Shaping a nanobody against a DUF5678 domain

The surface this nanobody covers is built from helices, a little beta strand and the adjoining loops, with hydrophobic side chains set among polar and charged ones. It belongs to a DUF5678 domain-containing protein from the Parcubacteria group. Every structure and every effect on binding here is a computed judgment of a modelled interface, not a measurement.

Target sequence: MSEKFIGKNIKLSLEFDRYLSKHPDTFKKIPKGACVVITVKGDDAFNRQSKILVDKTRTKTRKCIEARKEGSRWILQPSAV

Starting nanobody: QVQLVESGGGLVQAGDSLRLSCAASGRLFDIIALAWFRQAPGKEREFVAAISWDDDSPYYADSVRGRFTISKDNAKNTVNLRMNSLKSEDTAIYYCAAQTFGFVYDEDSRKRNFYWGQGTQVTVSS

Backbone model:
């Protein structure tokens, strides 16, 4: 699972970008300058790696928001990281 | 920003090898991974291979695993894709991409999960 983390993260990031293009009201809810952490309901190993990666690259002044994929839906939540 | 320039594409025969290169320049400190994608006519852009910026761990799509090798030259900030045993199904425009750690919302970066090169054509004839 972790050996494919980068590939899955890339695919999900493209899916999320496409979702935001079709849902401008959701796009407007993302704070300016925020980083986005991608997570997937039910994939704890991926979610752990995703949060570790963001934490390694986060700056102190940049807020992060979680974009959680649940089936065909994307849910925006505050990031615990 | 980040600029990506691909090179090495061309016309080859099935079974041949080809090496693509992607030179990265600009503000590289936010990069998480460098990747290759490809797009055949009439199809969606699909993932081919990626390499982690931090530890050089490679990742491959199942369709290319064992035939393609991705590598990074840190001194030149280049990523290479060595493609062996090419098939006609590998015919596509190949794009280099840089993934950043987050999604920065503003008018110019609304779609910038990735920085993209212009692409290089690979054509594999029978």
């Amino acid at each position: 699972m972790s050996e494919k983390f980068i590939g899955k993260n890339i695919k999900l990031s493209l899916e999320f970008d496409r979702y935001l293009s079709k849902h401008p009201d959701t796009f407007k809810k993302i704070p300016k300058g925020a980083c986005v952490v991608i997570t997937v309901k039910g994939d704890d190993a991926f979610n752990r790696q995703s949060k570790i990666l963001v934490d390694k690259t986060r700056t102190k002044t940049r807020k992060c928001i979680e974009a959680r994929k649940e089936g065909s839906r994307w849910i925006l939540q505050p990031s615990a990281v | 920003q980040v600029q990506l320039v691909e090179s090495g594409g061309g016309l080859v025969q099935a079974g041949d090898s080809l090496r693509l290169s992607c030179a990265a320049s600009g503000r590289l400190f936010d990069i998480i991974a460098l990747a290759w994608f490809r797009q055949a006519p009439g199809k969606e852009r699909e993932f081919v291979a990626a390499i982690s910026w931090d530890d050089d761990s490679p990742y491959y799509a199942d369709s290319v695993r064992g035939r393609f090798t991705i590598s990074k030259d840190n001194a030149k900030n280049t990523v290479n894709l060595r493609m062996n045993s090419l098939k006609s199904e590998d015919t596509a425009i190949y794009y280099c991409a840089a993934q950043t750690f987050g999604f920065v919302y503003d008018e110019d970066s609304r779609k910038r999960n990735f920085y993209w090169g212009q692409g290089t054509q690979v054509t594999v004839s029978s």

Residues are numbered sequentially along each chain, not by an antibody scheme. At the outset, the binder's CDR3 loop lies across target residues including Ser13, Phe16, Phe27 and Val36, while its framework meets target Ile10 and Leu14. CDR1 reaches target Leu53, and CDR2 reaches target Glu3 and Ile6. All replacements are in the binder, and each candidate is made from the best design so far, initially this one.

1. What does Arg110→Tyr do in CDR3, where the arginine only grazes target Phe27? Result: the candidate scores about level with the start, which is kept. Its pose is too uncertain to show whether the two aromatic rings meet.

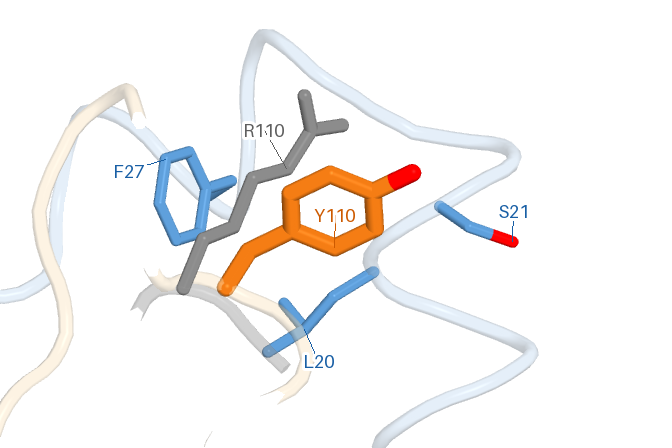
Arg110→Tyr near target Leu20, Ser21 and Phe27, with the old side chain gray, the new one orange and target residues blue. Each close-up shows one of several predicted models, with close polar atoms joined by dashes; only those that persist from model to model count as bonds in the text.

2. How does CDR3 take Phe101→Ala/Asn113→Pro? The phenylalanine lies against target Cys35, Thr57 and Arg62, and the asparagine against target Ser13. Result: a predicted gain, and both replacements are carried forward. Ala101 keeps only target Thr57, while Pro113 touches target Ser13 and Asp17. Binder Asp54 loses its salt bridge to target Lys56. Less bulk and a stiffer backbone may help the loop settle, but neither replacement can be credited alone.

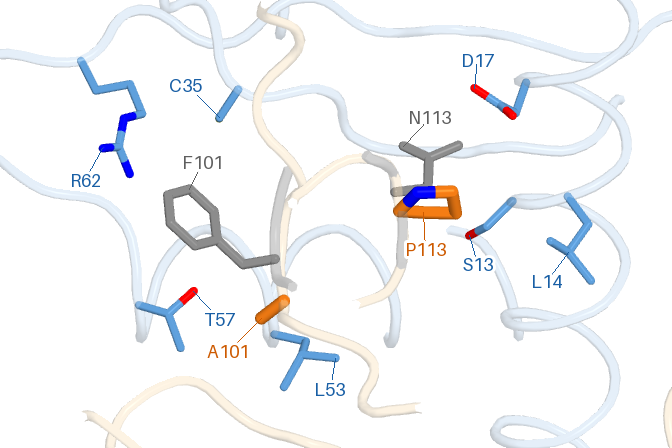
Phe101→Ala/Asn113→Pro, with target Ser13, Asp17, Cys35, Thr57 and Arg62.

3. In CDR2, Ala50 is just within reach of target Ile6 and Ile10. What comes of Ala50→Phe? Result: it scores below the best design so far and is dropped. The ring does pack against both isoleucines, but binder Asp55 loses a hydrogen bond to the backbone of target Met1, and binder Tyr59 leaves target Gly7. The added bulk probably nudges CDR2 out of place.

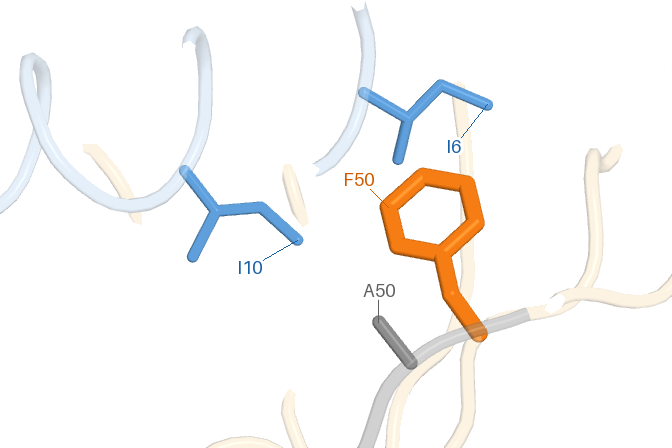
Ala50→Phe beside target Ile6 and Ile10.

4. What about Ser52→Met/Val104→Ile? The CDR2 serine brushes target Met1 and Ile6, and the CDR3 valine rests on target Gly33 and Arg62. Result: a predicted loss, so neither stays. Met52 makes only glancing contacts, and Ile104 keeps target Gly33 alone. Some contacts appear elsewhere, but binder Asp55 and Gln99 lose their hydrogen bonds to target Met1 and Ser13. The larger side chains seem to shift the fit without filling useful space.

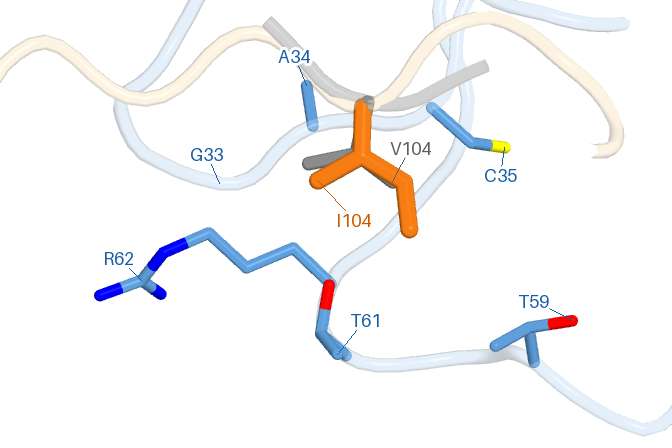
Val104→Ile, with target Gly33, Ala34, Cys35 and Arg62.

5. Ser57 in CDR2 hydrogen-bonds to the backbone of target Met1, and Phe114 in CDR3 covers target Ile10 and Leu14. Where does Ser57→Pro/Phe114→Tyr lead? Result: to a large predicted loss, and the pair is discarded. No reliable pose emerges. Proline cannot donate a hydrogen bond, and tyrosine brings a hydroxyl to a hydrophobic patch, so either could be responsible.

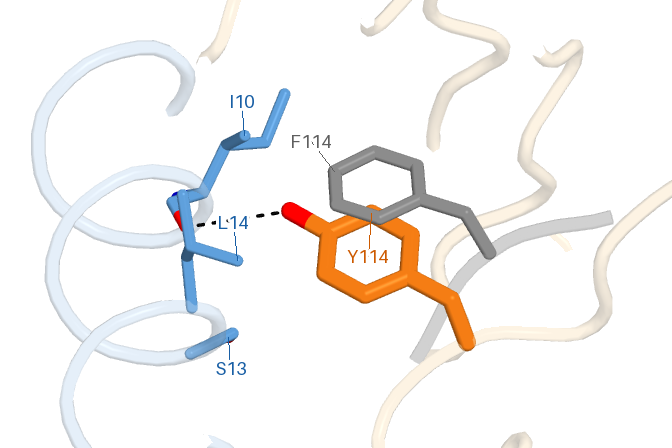
Phe114→Tyr, with target Ile10, Ser13 and Leu14.

6. And Ser52→Gly/Pro58→Phe/Phe114→Tyr? In CDR2, Ser52 lightly touches target Met1 and Ile6, and Pro58 target Glu3, while Phe114 again starts on target Ile10 and Leu14. Result: this candidate scores far below the best design so far and is set aside, with no dependable pose. Suspicion falls on Tyr114, shared with the previous candidate, though the CDR2 replacements could also disturb their loop.

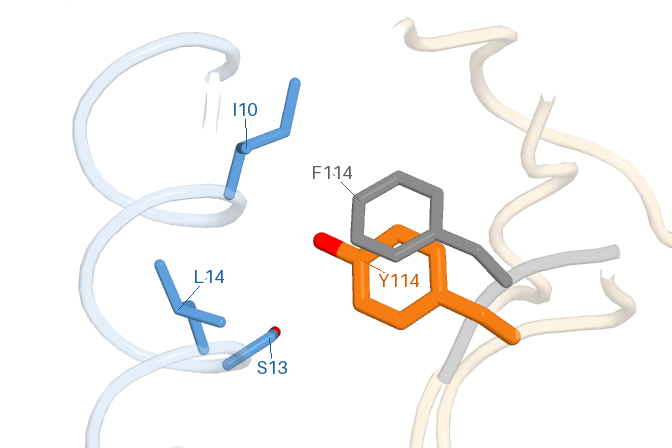
Phe114→Tyr as part of this candidate, beside target Ile10, Ser13 and Leu14.

7. What happens with Tyr59→Asp, at a CDR2 ring that leans on target Glu3 and Gly7? Result: essentially no predicted change, so the tyrosine stays. Asp59 still touches target Glu3 and hydrogen-bonds to the backbone of target Gly7. Binder Asp54 regains its salt bridge to target Lys56, while binder Arg112 loses one to target Asp17. The exchanges may roughly cancel, and the ring appears dispensable.

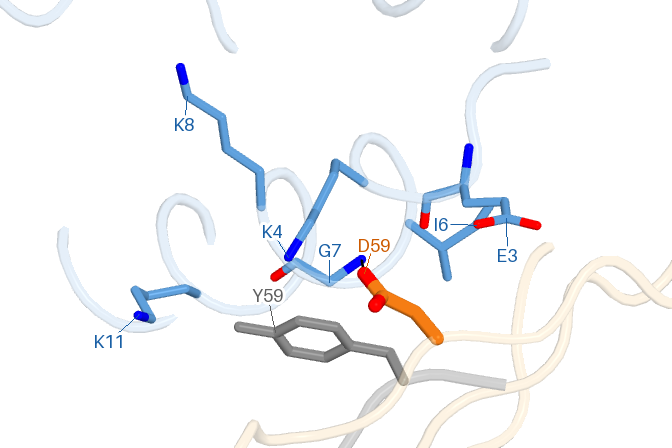
Tyr59→Asp, with target Glu3, Ile6 and Gly7.

8. Pro58 in CDR2 has only a faint contact with target Glu3. How does Pro58→Ala fare? Result: it scores above the best design so far and takes its place. Alanine is just as peripheral, and the one new contact is between binder Ile32 and target Met1. The contacts explain little here, although removing proline's backbone constraint may let CDR2 relax.

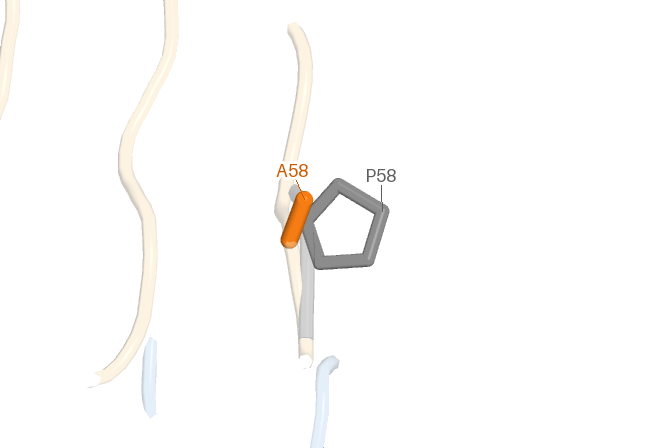
Pro58→Ala, with no target residue close enough to be drawn.

9. What follows from Ser57→Thr/Phe114→Leu, given the serine's bond to the backbone of target Met1 and the phenylalanine's hold on target Ile10 and Leu14? Result: the predicted loss is large, and both are rejected. Thr57 preserves the bond and adds target Ile6, but Leu114 reaches only target Leu14. Every candidate that replaces Phe114 has fallen steeply, suggesting that this patch suits a plain aromatic ring, though none changes it alone.

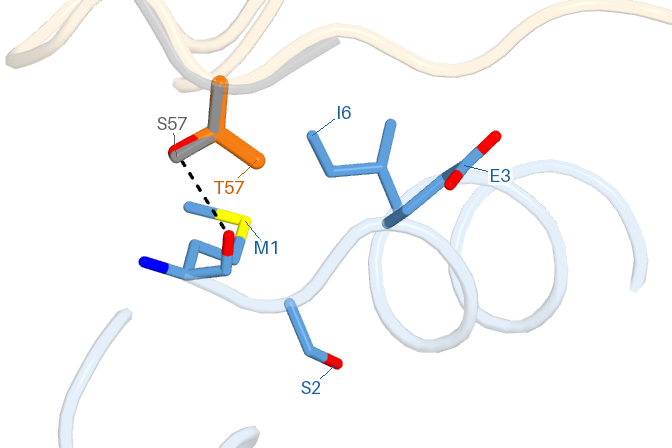
Ser57→Thr near target Met1, Glu3 and Ile6, with the old binder laid onto the new pose.

10. In CDR1, Ile32 sits against target Met1 and Leu53. What is the effect of Ile32→Met? Result: a predicted loss, and isoleucine remains. Methionine keeps both partners and adds target Asn9, while binder Asp30 forms a salt bridge with target Arg62. These added contacts do not explain the outcome. Perhaps the branched, less flexible isoleucine simply fits more firmly.

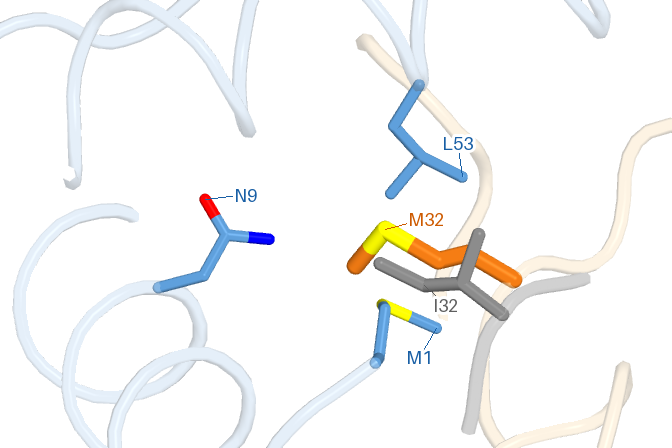
Ile32→Met among target Met1, Asn9 and Leu53.

11. How do Ala33→Gly/Ala101→Val/Arg110→Tyr work together? Ala33 in CDR1 skims target Met1. In CDR3, Ala101 now nestles against target Leu53, Val54 and Thr57, and Arg110 against target Phe27. Result: the candidate scores far below the best design so far and goes no further. Gly33 has no stable contact, Val101 loses target Leu53, and Tyr110 keeps target Phe27. Binder Phe103 also slips off target Ile38. Since Tyr110 was neutral in an earlier background, a looser CDR1 or crowding at 101 seems more likely to blame.

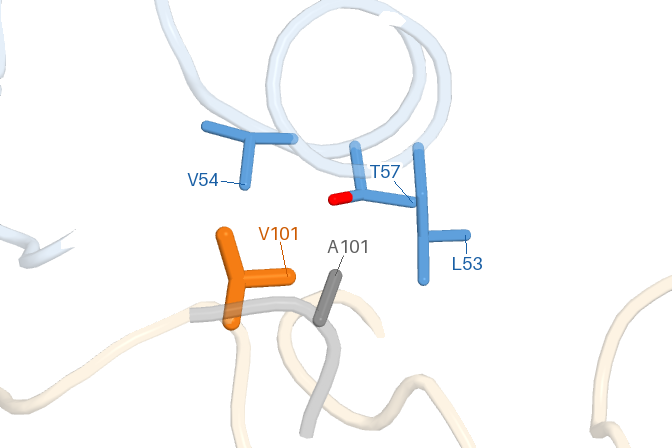
Ala101→Val, with target Leu53, Val54 and Thr57.

12. Lys111 in CDR3 makes no lasting contact with the target. What does Lys111→Leu bring? Result: a predicted gain, making this the best design so far. Leucine packs against target Phe27, Ile30 and Val36, while binder Tyr105 moves from target Phe27 to Gly33. This nonpolar cluster probably welcomes leucine where burying a lysine's charge would be costly.

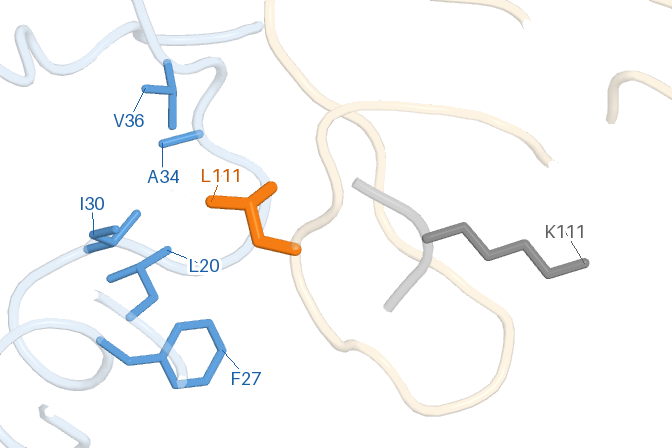
Lys111→Leu near target Phe27, Ile30 and Val36, with the old binder laid onto the new pose.

13. Tyr105 in CDR3 rests on target Gly33 and hydrogen-bonds to the backbone of target Gly33 and Ala34. What of Tyr105→Arg? Result: it scores below the best design so far and is not kept. Arginine lies along target Phe27, Pro31 and Lys32, with a backbone-to-backbone bond to target Gly33, but the bond to target Ala34 is gone. That loss, and a positive charge near the target's lysine, may outweigh the new packing.

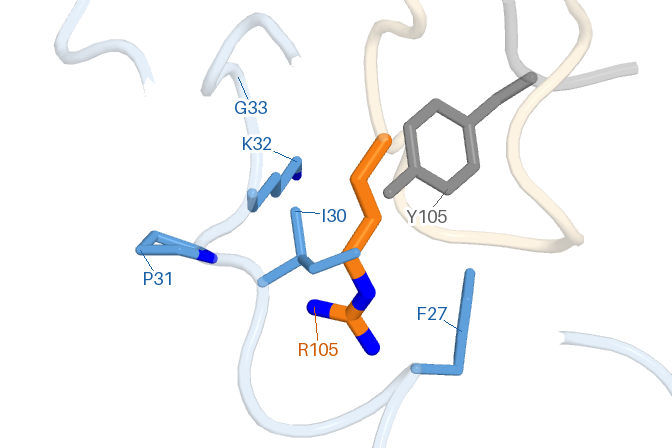
Tyr105→Arg, with target Phe27, Pro31, Lys32 and Gly33, and the old binder laid onto the new pose.

14. Where does Gln99→Tyr/Leu111→Thr leave CDR3? The glutamine hydrogen-bonds to target Ser13, and the leucine meets target Phe27, Ile30 and Val36. Result: with a large predicted loss, so both are abandoned. Tyr99 bonds to target Asn9 and Ser13 and packs on target Ile10, but Thr111 holds nothing steadily. Vacating the hydrophobic cluster is a likely cost, though the bulky tyrosine may contribute.

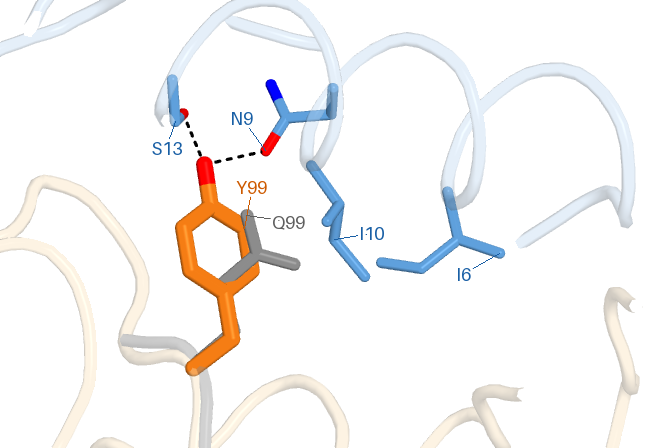
Gln99→Tyr, with target Asn9, Ile10 and Ser13.

15. What is the outcome of Ala33→Ile/Thr100→Pro/Ser109→Gly? Ala33 in CDR1 scarcely meets target Met1. In CDR3, Thr100 has no steady partner and Ser109 grazes target Phe27. Result: the trio scores above the best design so far and is adopted. Ile33 packs on target Met1 and Ile6, while Pro100 and Gly109 add no contacts. Binder Ile32 leaves target Met1, binder Gln99 gains a hydrogen bond to target Asn9, and binder Leu111 reaches target Leu20. New hydrophobic packing and a reshaped CDR3 backbone are both plausible causes.

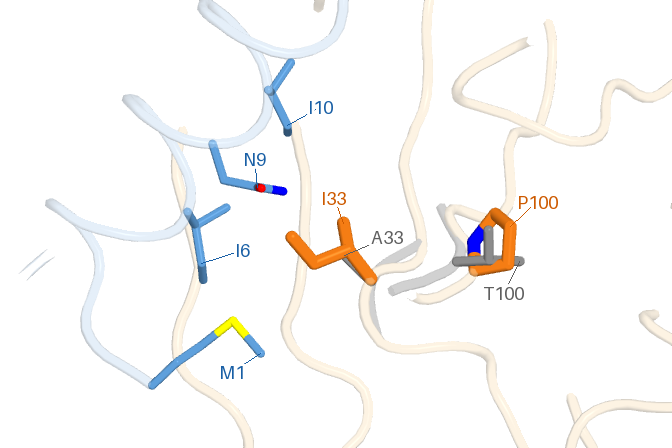
Ala33→Ile/Thr100→Pro, with target Met1, Ile6, Asn9 and Ile10.

16. How does Asp30→Ile/Ser52→Tyr/Leu111→Phe compare? Asp30 in CDR1 touches target Thr57, Ser52 touches target Met1, and Leu111 sits among target Leu20, Phe27, Ile30 and Val36. Result: it scores far below the best design so far, which stands. The binder's new Ile30 finds no stable partner. Tyr52 packs on target Met1, Phe5 and Ile6, apparently displacing binder Ile33, and binder Asp55 loses its bond to target Met1. Phe111 trades target Phe27 and Ile30 for Phe16 and Asp17. Either ring may be too large for its site.

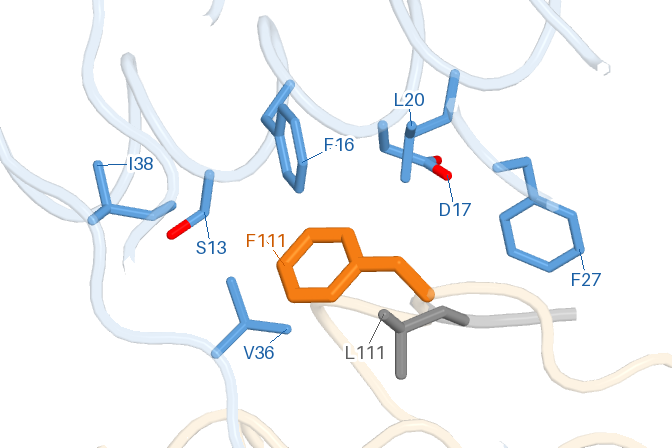
Leu111→Phe, with target Phe16, Asp17, Leu20, Phe27 and Val36.

17. Phe103 in CDR3 spans target Ser13, Phe16, Val36 and Ile38. What does Phe103→Leu change? Result: a predicted loss, so phenylalanine is retained. Leucine reaches only target Phe16 and Val36, and binder Gly102 and Tyr105 lose hydrogen bonds to the backbone of target Val36 and Ala34. The full ring probably both fills this space and holds CDR3 against the target's strand.

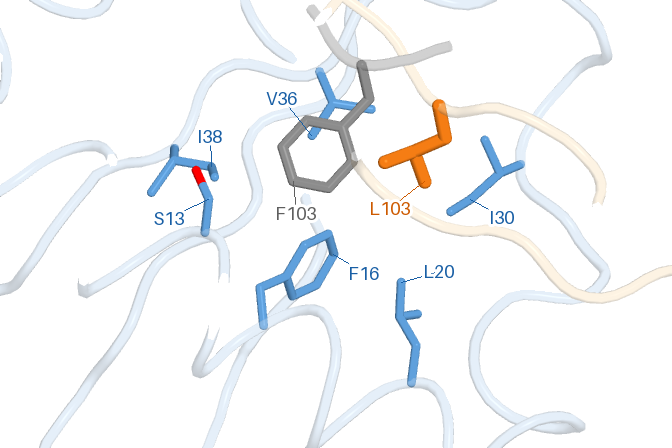
Phe103→Leu, with target Ser13, Phe16, Val36 and Ile38.

The best design overall is candidate 15, which scores far above the start and has a confidently predicted interface. It carries Ala33→Ile/Pro58→Ala/Thr100→Pro/Phe101→Ala/Ser109→Gly/Lys111→Leu/Asn113→Pro.

Final nanobody: QVQLVESGGGLVQAGDSLRLSCAASGRLFDIIILAWFRQAPGKEREFVAAISWDDDSAYYADSVRGRFTISKDNAKNTVNLRMNSLKSEDTAIYYCAAQPAGFVYDEDGRLRPFYWGQGTQVTVSS

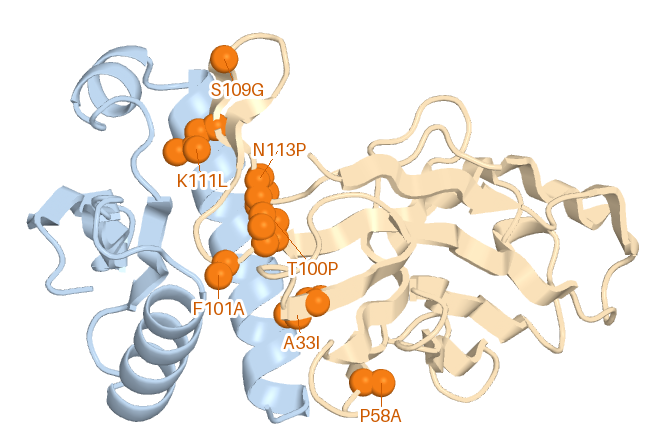
The whole final complex, with the target pale blue, the binder pale orange and the side chains that differ from the start as orange spheres.

What, then, does this target want from a binder? The predictions favor hydrophobic side chains of well-matched size. The clearest cases are leucine at binder 111, for target Leu20, Phe27, Ile30 and Val36, and phenylalanine at 103, for target Phe16, Val36 and Ile38. Isoleucine at 32 suits target Leu53. On evidence from combined replacements only, they also favor phenylalanine at 114 over target Ile10 and Leu14, isoleucine at 33 against target Met1 and Ile6, and a small alanine at 101 beside target Val54 and Thr57.

Polar contacts surround this packing in the favored model. Binder Asp55 and Ser57 bond to the backbone of target Met1, Gly102 to that of target Val36, and Tyr105 to that of target Gly33 and Ala34. Binder Gln99 bonds to target Asn9 and Ser13, while binder Arg65 and Arg112 pair with target Glu3 and Asp17. Alanine is preferred at binder 58, and prolines at 100 and 113 and glycine at 109 may help shape CDR3.

The predictions argue against extra bulk at binder 50 and probably 52, a smaller side chain at 103, arginine at 105, and a charged or polar residue at 111. They also caution against judging a design by its new contacts alone, since several candidates add packing or salt bridges and still score lower.